Tuning a minibinder against Legionella guanylate cyclase

The target is a guanylate cyclase from Legionella.

Target sequence: MKGIIFSNFLEMVEEVFSPEMVETIIEQSNLSTQGAYTDIGTYDHQELLRLIKNLSLATKIPISQLQIEYGNYLFNKFLSRYKDLIQTANSTFKFLQQVDNHIHVEVRKLYPEAELPRFECSMLNDHVMTMKYSSNHPFADLAEGLILGCSHYFKENIQLTRQELKPEVDKKYVILFTLAKKD

Starting binder sequence: MEEYYRRLLRRLENGEITFEEFFSFLFEYLARLARRYKRSGNKKEYYYVLRVMLPLEVISELF

A model of the two together, with the target as the first chain:
């Protein structure tokens, strides 16, 4: 997991709660880096899970809600700066299809040993998309937050629902997202 | 690097290349450029190329 994901999480915690909260969760999380992440470095995703868990314990906010909030934050603070990349699509649905069809394919070629989520987009009609999310890491709520952040970027009103599916042979967590455009 | 990206994006917008070709050319170019800077010991430019790749890697890790 790229270090910028950890750095942006700690930046969000500082902005939303306090610098003291950042120190607290770092001290509790037994991190390999002691909270010093380089943007381009690669780190264990379990360090993020520990940071989120300890933030949840300190604030009494559920882990799922903190992940959704972080996904939205990450999209609006980090990904929105790459307008040329995001604006290869003109809608949330188009962007998600490009991630499925193209971005994952190319990143997989560069990092064949990377443990990446799999998601599969299907258009039911012009206003409804399904997205099956499959991963061995429990970040489905973070993915939900990113989808919502993407919808806000494109100024689209998208109703999102989800259903847990049975685990697959190679993926522990399987979620079916249903995205419906509203006028 | 940014000039190559803008030219590639314009070709996509004009229908000269597909989305598949756009991402394939972009990733191939960035990987080739990173290897060149690493071999030449040009650390500043090497890390710059890695930072340009970050949004694609973040998207792939979390979606």
């Amino acid at each position: 997991m790229k270090g910028i994901i950890f750095s942006n999480f700690l930046e969000m915690v500082e902005e939303v709660f306090s610098p003291e909260m950042v120190e607290t969760i770092i001290e509790q999380s037994n991190l390999s880096t002691q909270g010093a992440y380089t943007d381009i470095g690669t780190y264990d995703h379990q360090e993020l899970l520990r940071l989120i868990k300890n933030l949840s314990l300190a604030t009494k906010i559920p882990i799922s809600q903190l992940q959704i909030e972080y996904g939205n934050y990450l999209f609006n603070k980090f990904l929105s700066r790459y307008k040329d990349l995001i604006q290869t699509a003109n809608s949330t649905f188009k962007f998600l299809q490009q991630v499925d069809n193209h971005i994952h394919v190319e990143v997989r070629k560069l990092y064949p040993e990377a443990e990446l989520p799999r998601f599969e987009c299907s258009m039911l009609n012009d206003h409804v998309m399904t997205m099956k999310y499959s991963s061995n890491h429990p970040f489905a709520d973070l993915a939900e937050g990113l989808i919502l952040g993407c919808s806000h970027y494109f100024k689209e009103n998208i109703q999102l629902t989800r259903q847990e599916l049975k685990p697959e042979v190679d993926k522990k967590y399987v979620i079916l997202f249903t995205l419906a455009k509203k006028d | 690097m940014e000039e190559y990206y803008r030219r590639l994006l314009r070709r996509l917008e004009n229908g000269e290349i597909t989305f598949e070709e756009f991402f394939s050319f972009l990733f191939e170019y960035l990987a080739r450029l990173a290897r060149r800077y690493k071999r030449s010991g040009n650390k500043k430019e090497y890390y710059y190329v890695l930072r340009v790749m970050l949004p694609l890697e973040v998207i792939s890790e979390l979606f």

Nothing here is measured at the bench: every structure and every effect on binding is a computed prediction.

Q: Is it true that changing the binder with Glu61Asp would leave binding unaffected?

A: No, predicted binding drops, and the starting design remains the reference. Glu61, in the binder's third helix, rests against the target's Met1 and hydrogen-bonds to the backbone of Met1 and Lys2. With aspartate, the binder cannot be placed reliably. The charge is the same, so the shorter reach is the likely problem.

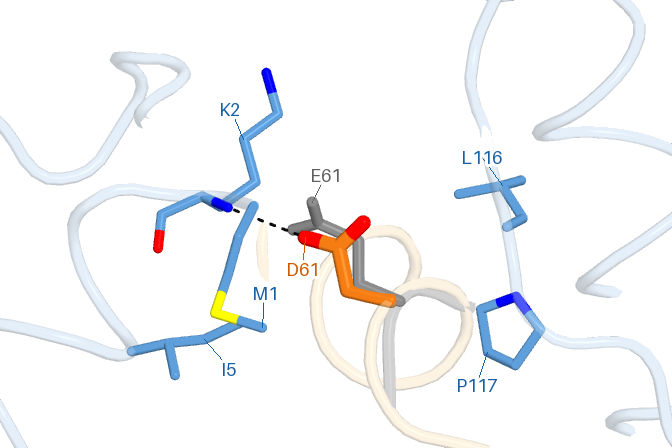
Glu61Asp near target Met1 and Lys2, with the old side chain gray, the new one orange and target residues blue. Only one of the repeated predictions is pictured each time, with dashes for its possible hydrogen bonds; the text counts only contacts that most of the models share.

Q: Is the Phe27Tyr variant an improvement over the reference?

A: No, it is predicted to be a step backward. Phe27, in the second helix, lies against target Glu106, Val107 and Leu110, whereas the variant has no dependable placement. The added hydroxyl may be unwelcome on this largely greasy patch.

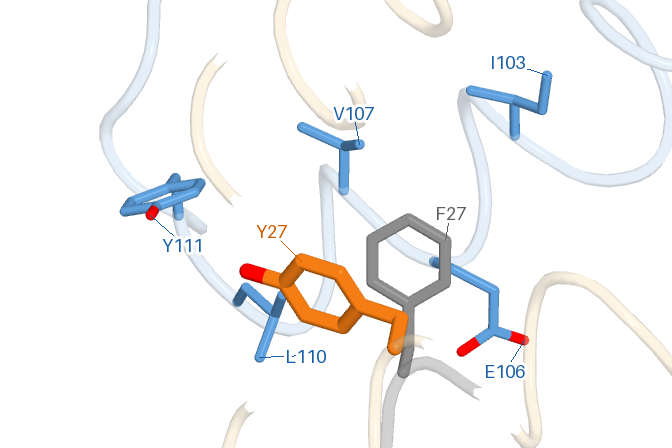
Phe27Tyr laid onto the earlier design's pose, beside target Glu106, Val107 and Leu110.

Q: Does Leu54Asn weaken the interaction?

A: Yes, the modelled interaction weakens. Leu54, in the third helix, nestles among target Lys2, Ile4, Asp39 and Ile40. Asparagine leaves the binder's position uncertain, probably because a polar amide is a poor partner for the isoleucines.

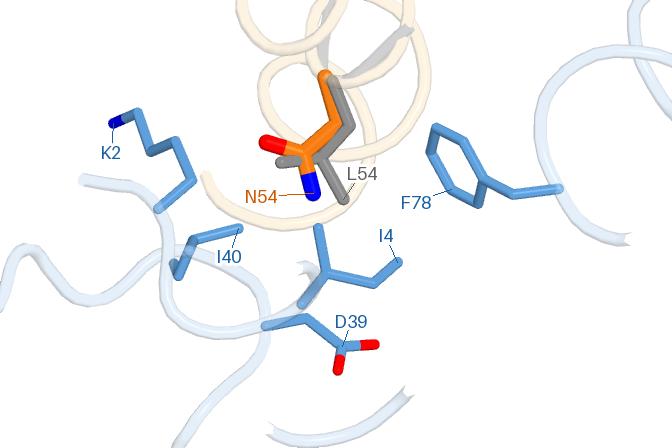
Leu54Asn among target Lys2, Ile4, Asp39 and Ile40.

Q: Would a variant with Leu12Phe and Leu56Glu bind better or worse than the reference?

A: Worse, by prediction. Leu12, in the first helix, touches target Thr88, while Leu56, in the third, meets target Leu85 and Ile103. The variant settles into no clear arrangement. Putting a charge between hydrophobic side chains looks costly, but this step cannot separate the two changes.

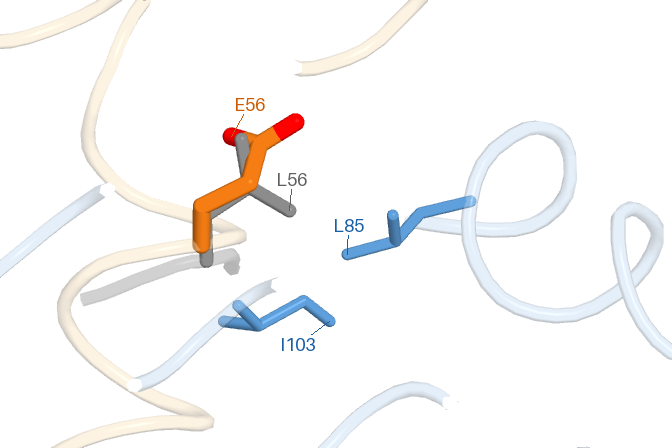
Leu56Glu beside target Leu85 and Ile103.

Q: Tell me whether the Phe63Met variant gains or loses affinity.

A: It gains predicted affinity and becomes the reference. At the binder's tail, Phe63 contacts target Phe95, Leu96, Val99, Phe119 and Leu146, with a backbone hydrogen bond to His104. Methionine keeps only Phe119 and Leu146, so the contacts alone do not explain the gain. A flexible hydrophobic chain may fit with less strain than a rigid ring.

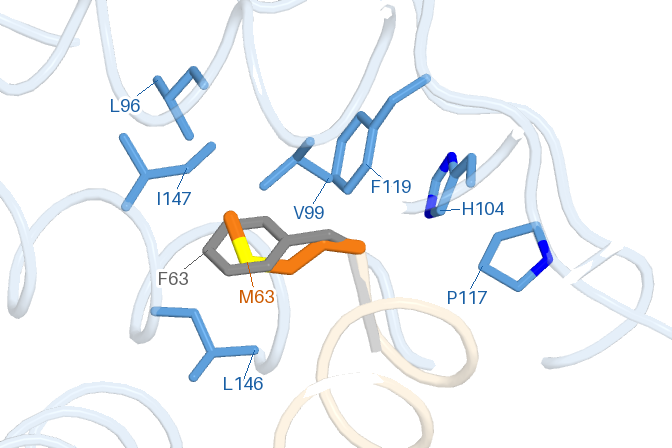
Phe63Met among target Val99, His104, Phe119 and Leu146.

Q: Real talk, are Glu61Trp and Met63Trp together bad news for binding?

A: Yes, computed binding suffers badly. In the reference, Glu61 touches target Met1 and bonds to the backbone of Lys2, while Met63 sits against target Phe119 and Leu146. No trustworthy complex emerges with the tryptophans. Their bulk probably crowds the site, though either could be responsible.

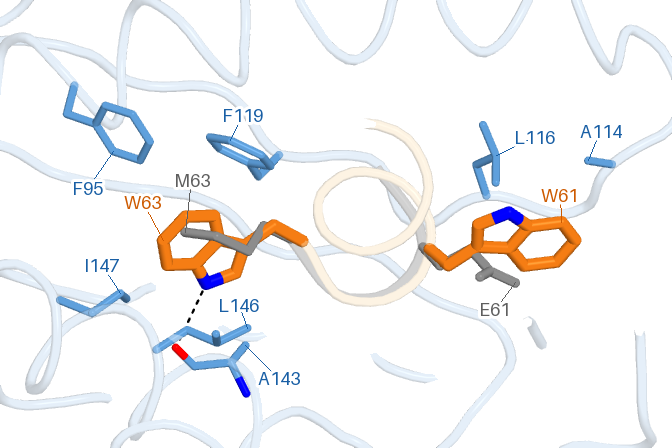
Met63Trp and Glu61Trp near target Leu116, Phe119 and Leu146.

Q: Is it true that Glu57Asp would leave binding unaffected?

A: Yes, predicted binding is essentially unaffected, and the reference stays. Glu57, in the third helix, forms a salt bridge with target Lys2 and a hydrogen bond with Tyr111. The variant docks differently: Asp57 pairs with target Arg81, hydrogen-bonds to Tyr82 and touches Phe78. Similar outcomes can conceal different geometries.

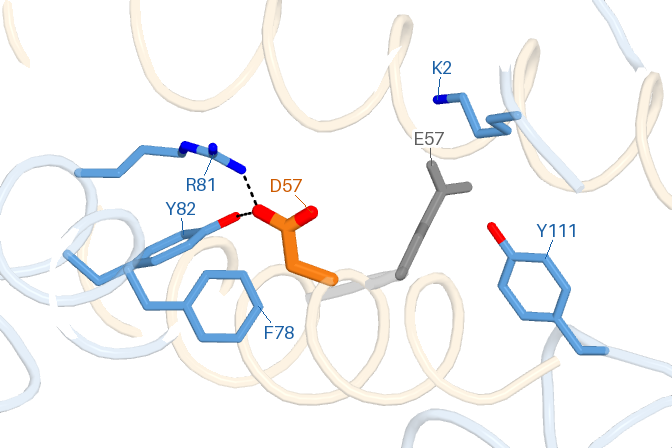
Glu57Asp with target Lys2, Phe78, Arg81, Tyr82 and Tyr111.

Q: Is the variant with Glu13Lys and Glu20Lys an improvement over the reference?

A: Yes, a predicted improvement, and both changes carry forward. Position 13, in the first helix, has no steady target contact before or after, and position 20, in the second, touches target His102 either way. The contacts offer no explanation. A more positive surface may suit nearby target acids such as Asp84 and Glu106, but neither change can be credited alone.

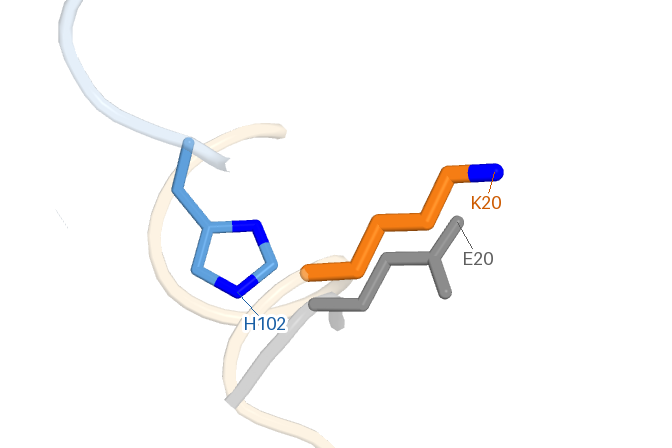
Glu20Lys beside target His102.

Q: Does Leu62Lys weaken the interaction?

A: Yes, the modelled interaction weakens sharply. Leu62, at the end of the third helix, tucks against target Ile5, Leu142 and Leu146. With lysine, the binder finds no convincing seat, presumably because burying a charge in this oily pocket is expensive.

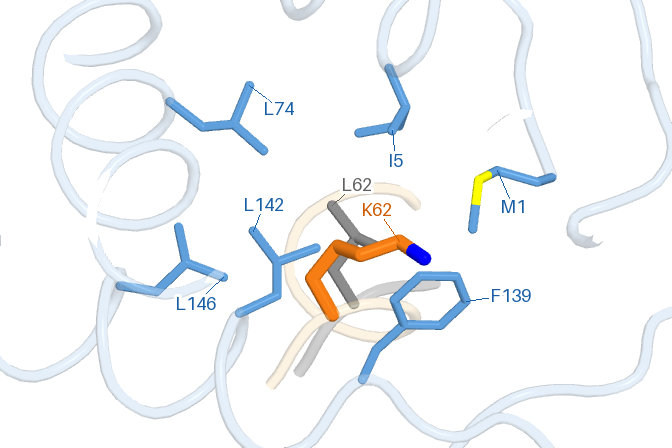
Leu62Lys among target Ile5, Leu142 and Leu146.

Q: Would Phe27Tyr, made on the current reference, bind better or worse?

A: Worse than the reference, in the prediction. This time tyrosine keeps the ring's contacts with target Glu106, Val107 and Leu110, and binder Glu61 even adds one with target Lys2. The contacts do not account for the loss, but it fits the idea that the hydroxyl is costly to shield from water.

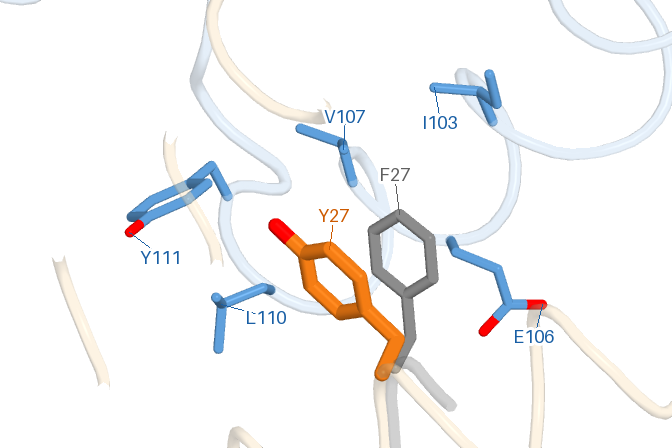
Phe27Tyr against target Glu106, Val107 and Leu110.

Q: Tell me whether the Glu57Val variant gains or loses affinity.

A: It gains computed affinity and becomes the reference. Valine gives up the salt bridge to target Lys2 and the hydrogen bond to Tyr111, yet still touches both and adds Val107. A compact hydrophobic group may suit this spot better than either acid.

Shifts elsewhere could also contribute. Binder Glu2 now pairs with target Arg81, and binder Tyr5 moves from target Asp84 and Leu85 to Tyr82. Target Thr88 gains a contact with binder Lys13 and loses one with binder Phe22.

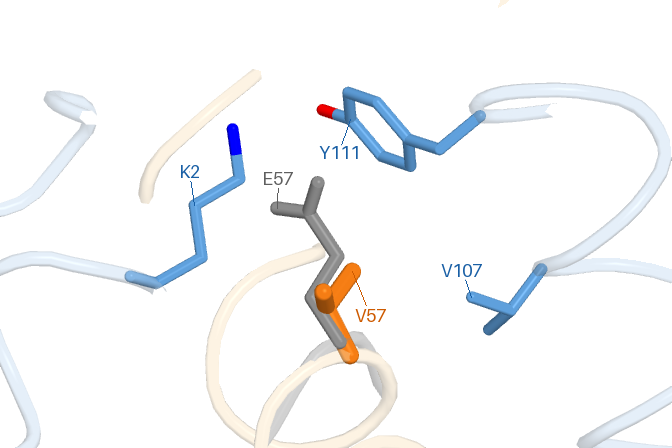
Glu57Val with target Lys2, Val107 and Tyr111.

Q: Is Leu12Arg bad news for binding?

A: Yes, predicted binding suffers heavily. Leucine rests on target Thr88, which arginine only grazes. Binder Glu2, Tyr5 and Lys13 lose their respective contacts with target Arg81, Tyr82 and Thr88, suggesting that the long, charged side chain unseats the first helix. New contacts from binder Val58 and Leu62 to target Phe78 and Leu146 do not compensate.

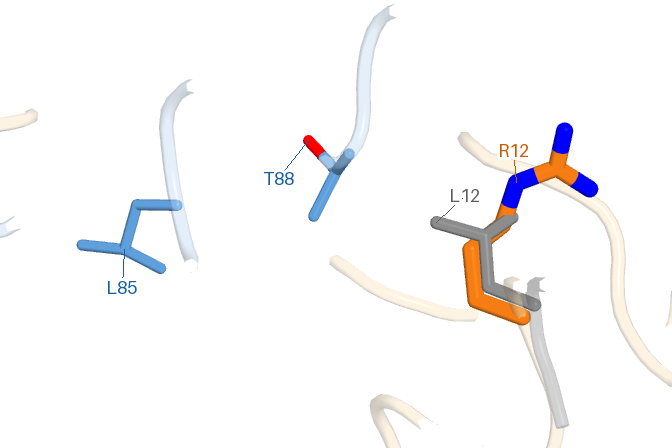
Leu12Arg near target Leu85 and Thr88.

Q: Is it true that Lys13Leu would leave binding unaffected?

A: No, binding is expected to drop steeply. Lysine reaches target Thr88, while leucine finds no lasting partner. Binder Glu2 and Val52 lose target Arg81, and binder Leu56 loses target Tyr82, although binder Leu62 gains target Leu146. The local contact seems too small to explain so much; a greasy residue at this probably exposed position may shift how the helices sit.

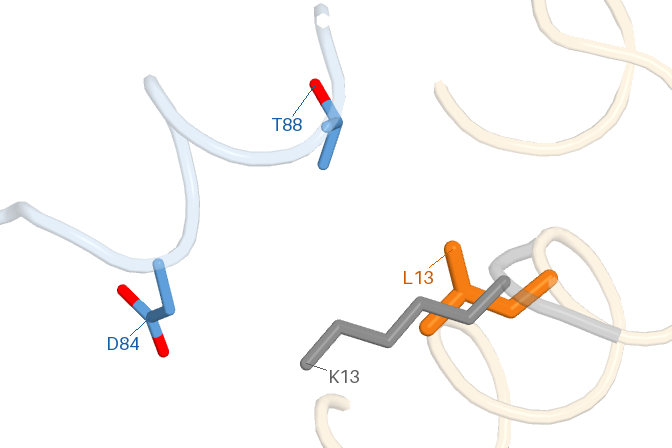
Lys13Leu near target Asp84 and Thr88.

Q: Is the Leu50Glu variant an improvement over the reference?

A: No, it is a predicted setback. Leu50, in the third helix, leans on target Ile40, while glutamate instead hydrogen-bonds to target Tyr111. The new bond apparently does not repay the lost hydrophobic contact.

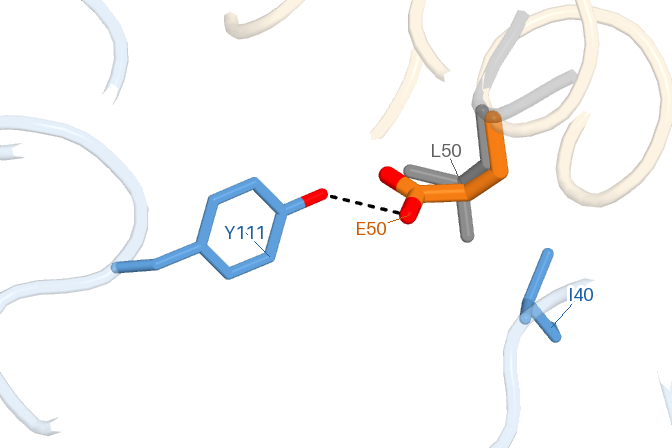
Leu50Glu with target Ile40 and Tyr111.

Q: Does Ser60Ala weaken the interaction?

A: No, the modelled interaction tightens, and the change is kept. At this third-helix position, both residues touch target Val107 and hydrogen-bond through their backbone to His104. Binder Lys13 loses target Thr88, so the contacts do not explain the gain. Alanine may help by stabilizing the helix and removing a hydroxyl from a nonpolar neighborhood.

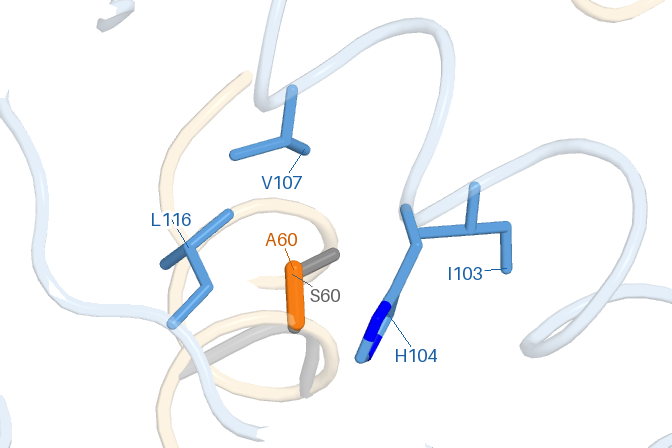
Ser60Ala beside target His104 and Val107.

That variant is the best overall. It carries Glu13Lys, Glu20Lys, Glu57Val, Ser60Ala and Phe63Met, and is predicted to bind far better than the starting design, with a confidently modelled interface.

Final binder sequence: MEEYYRRLLRRLKNGEITFKEFFSFLFEYLARLARRYKRSGNKKEYYYVLRVMLPLVVIAELM

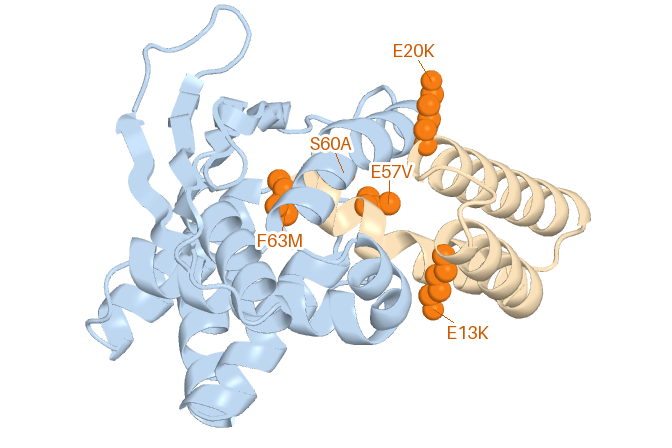
The final complex, with the target pale blue, the binder pale orange and side chains that differ from the start as orange spheres.

For this target, the predictions favor a largely hydrophobic third helix and tail. Binder Leu50 and Leu54 cover target Ile40, Leu62 meets target Ile5 and Leu142, and flexible Met63 reaches target Phe119 and Leu146. Beside target Val107, small nonpolar residues do best among those tried: valine at binder position 57 and alanine at 60. The other helices contribute Leu12 against target Thr88 and Phe27 against target Val107 and Leu110.

Charge is favored in particular places on the binder: glutamate at 61, long enough to reach the backbone of target Lys2, and lysines at 13 and 20, introduced as a pair. The predictions argue against polar or charged replacements for binder leucines 12, 50, 54 and 62, and against tyrosine at 27, leucine at 13, aspartate at 61 and paired tryptophans at 61 and 63.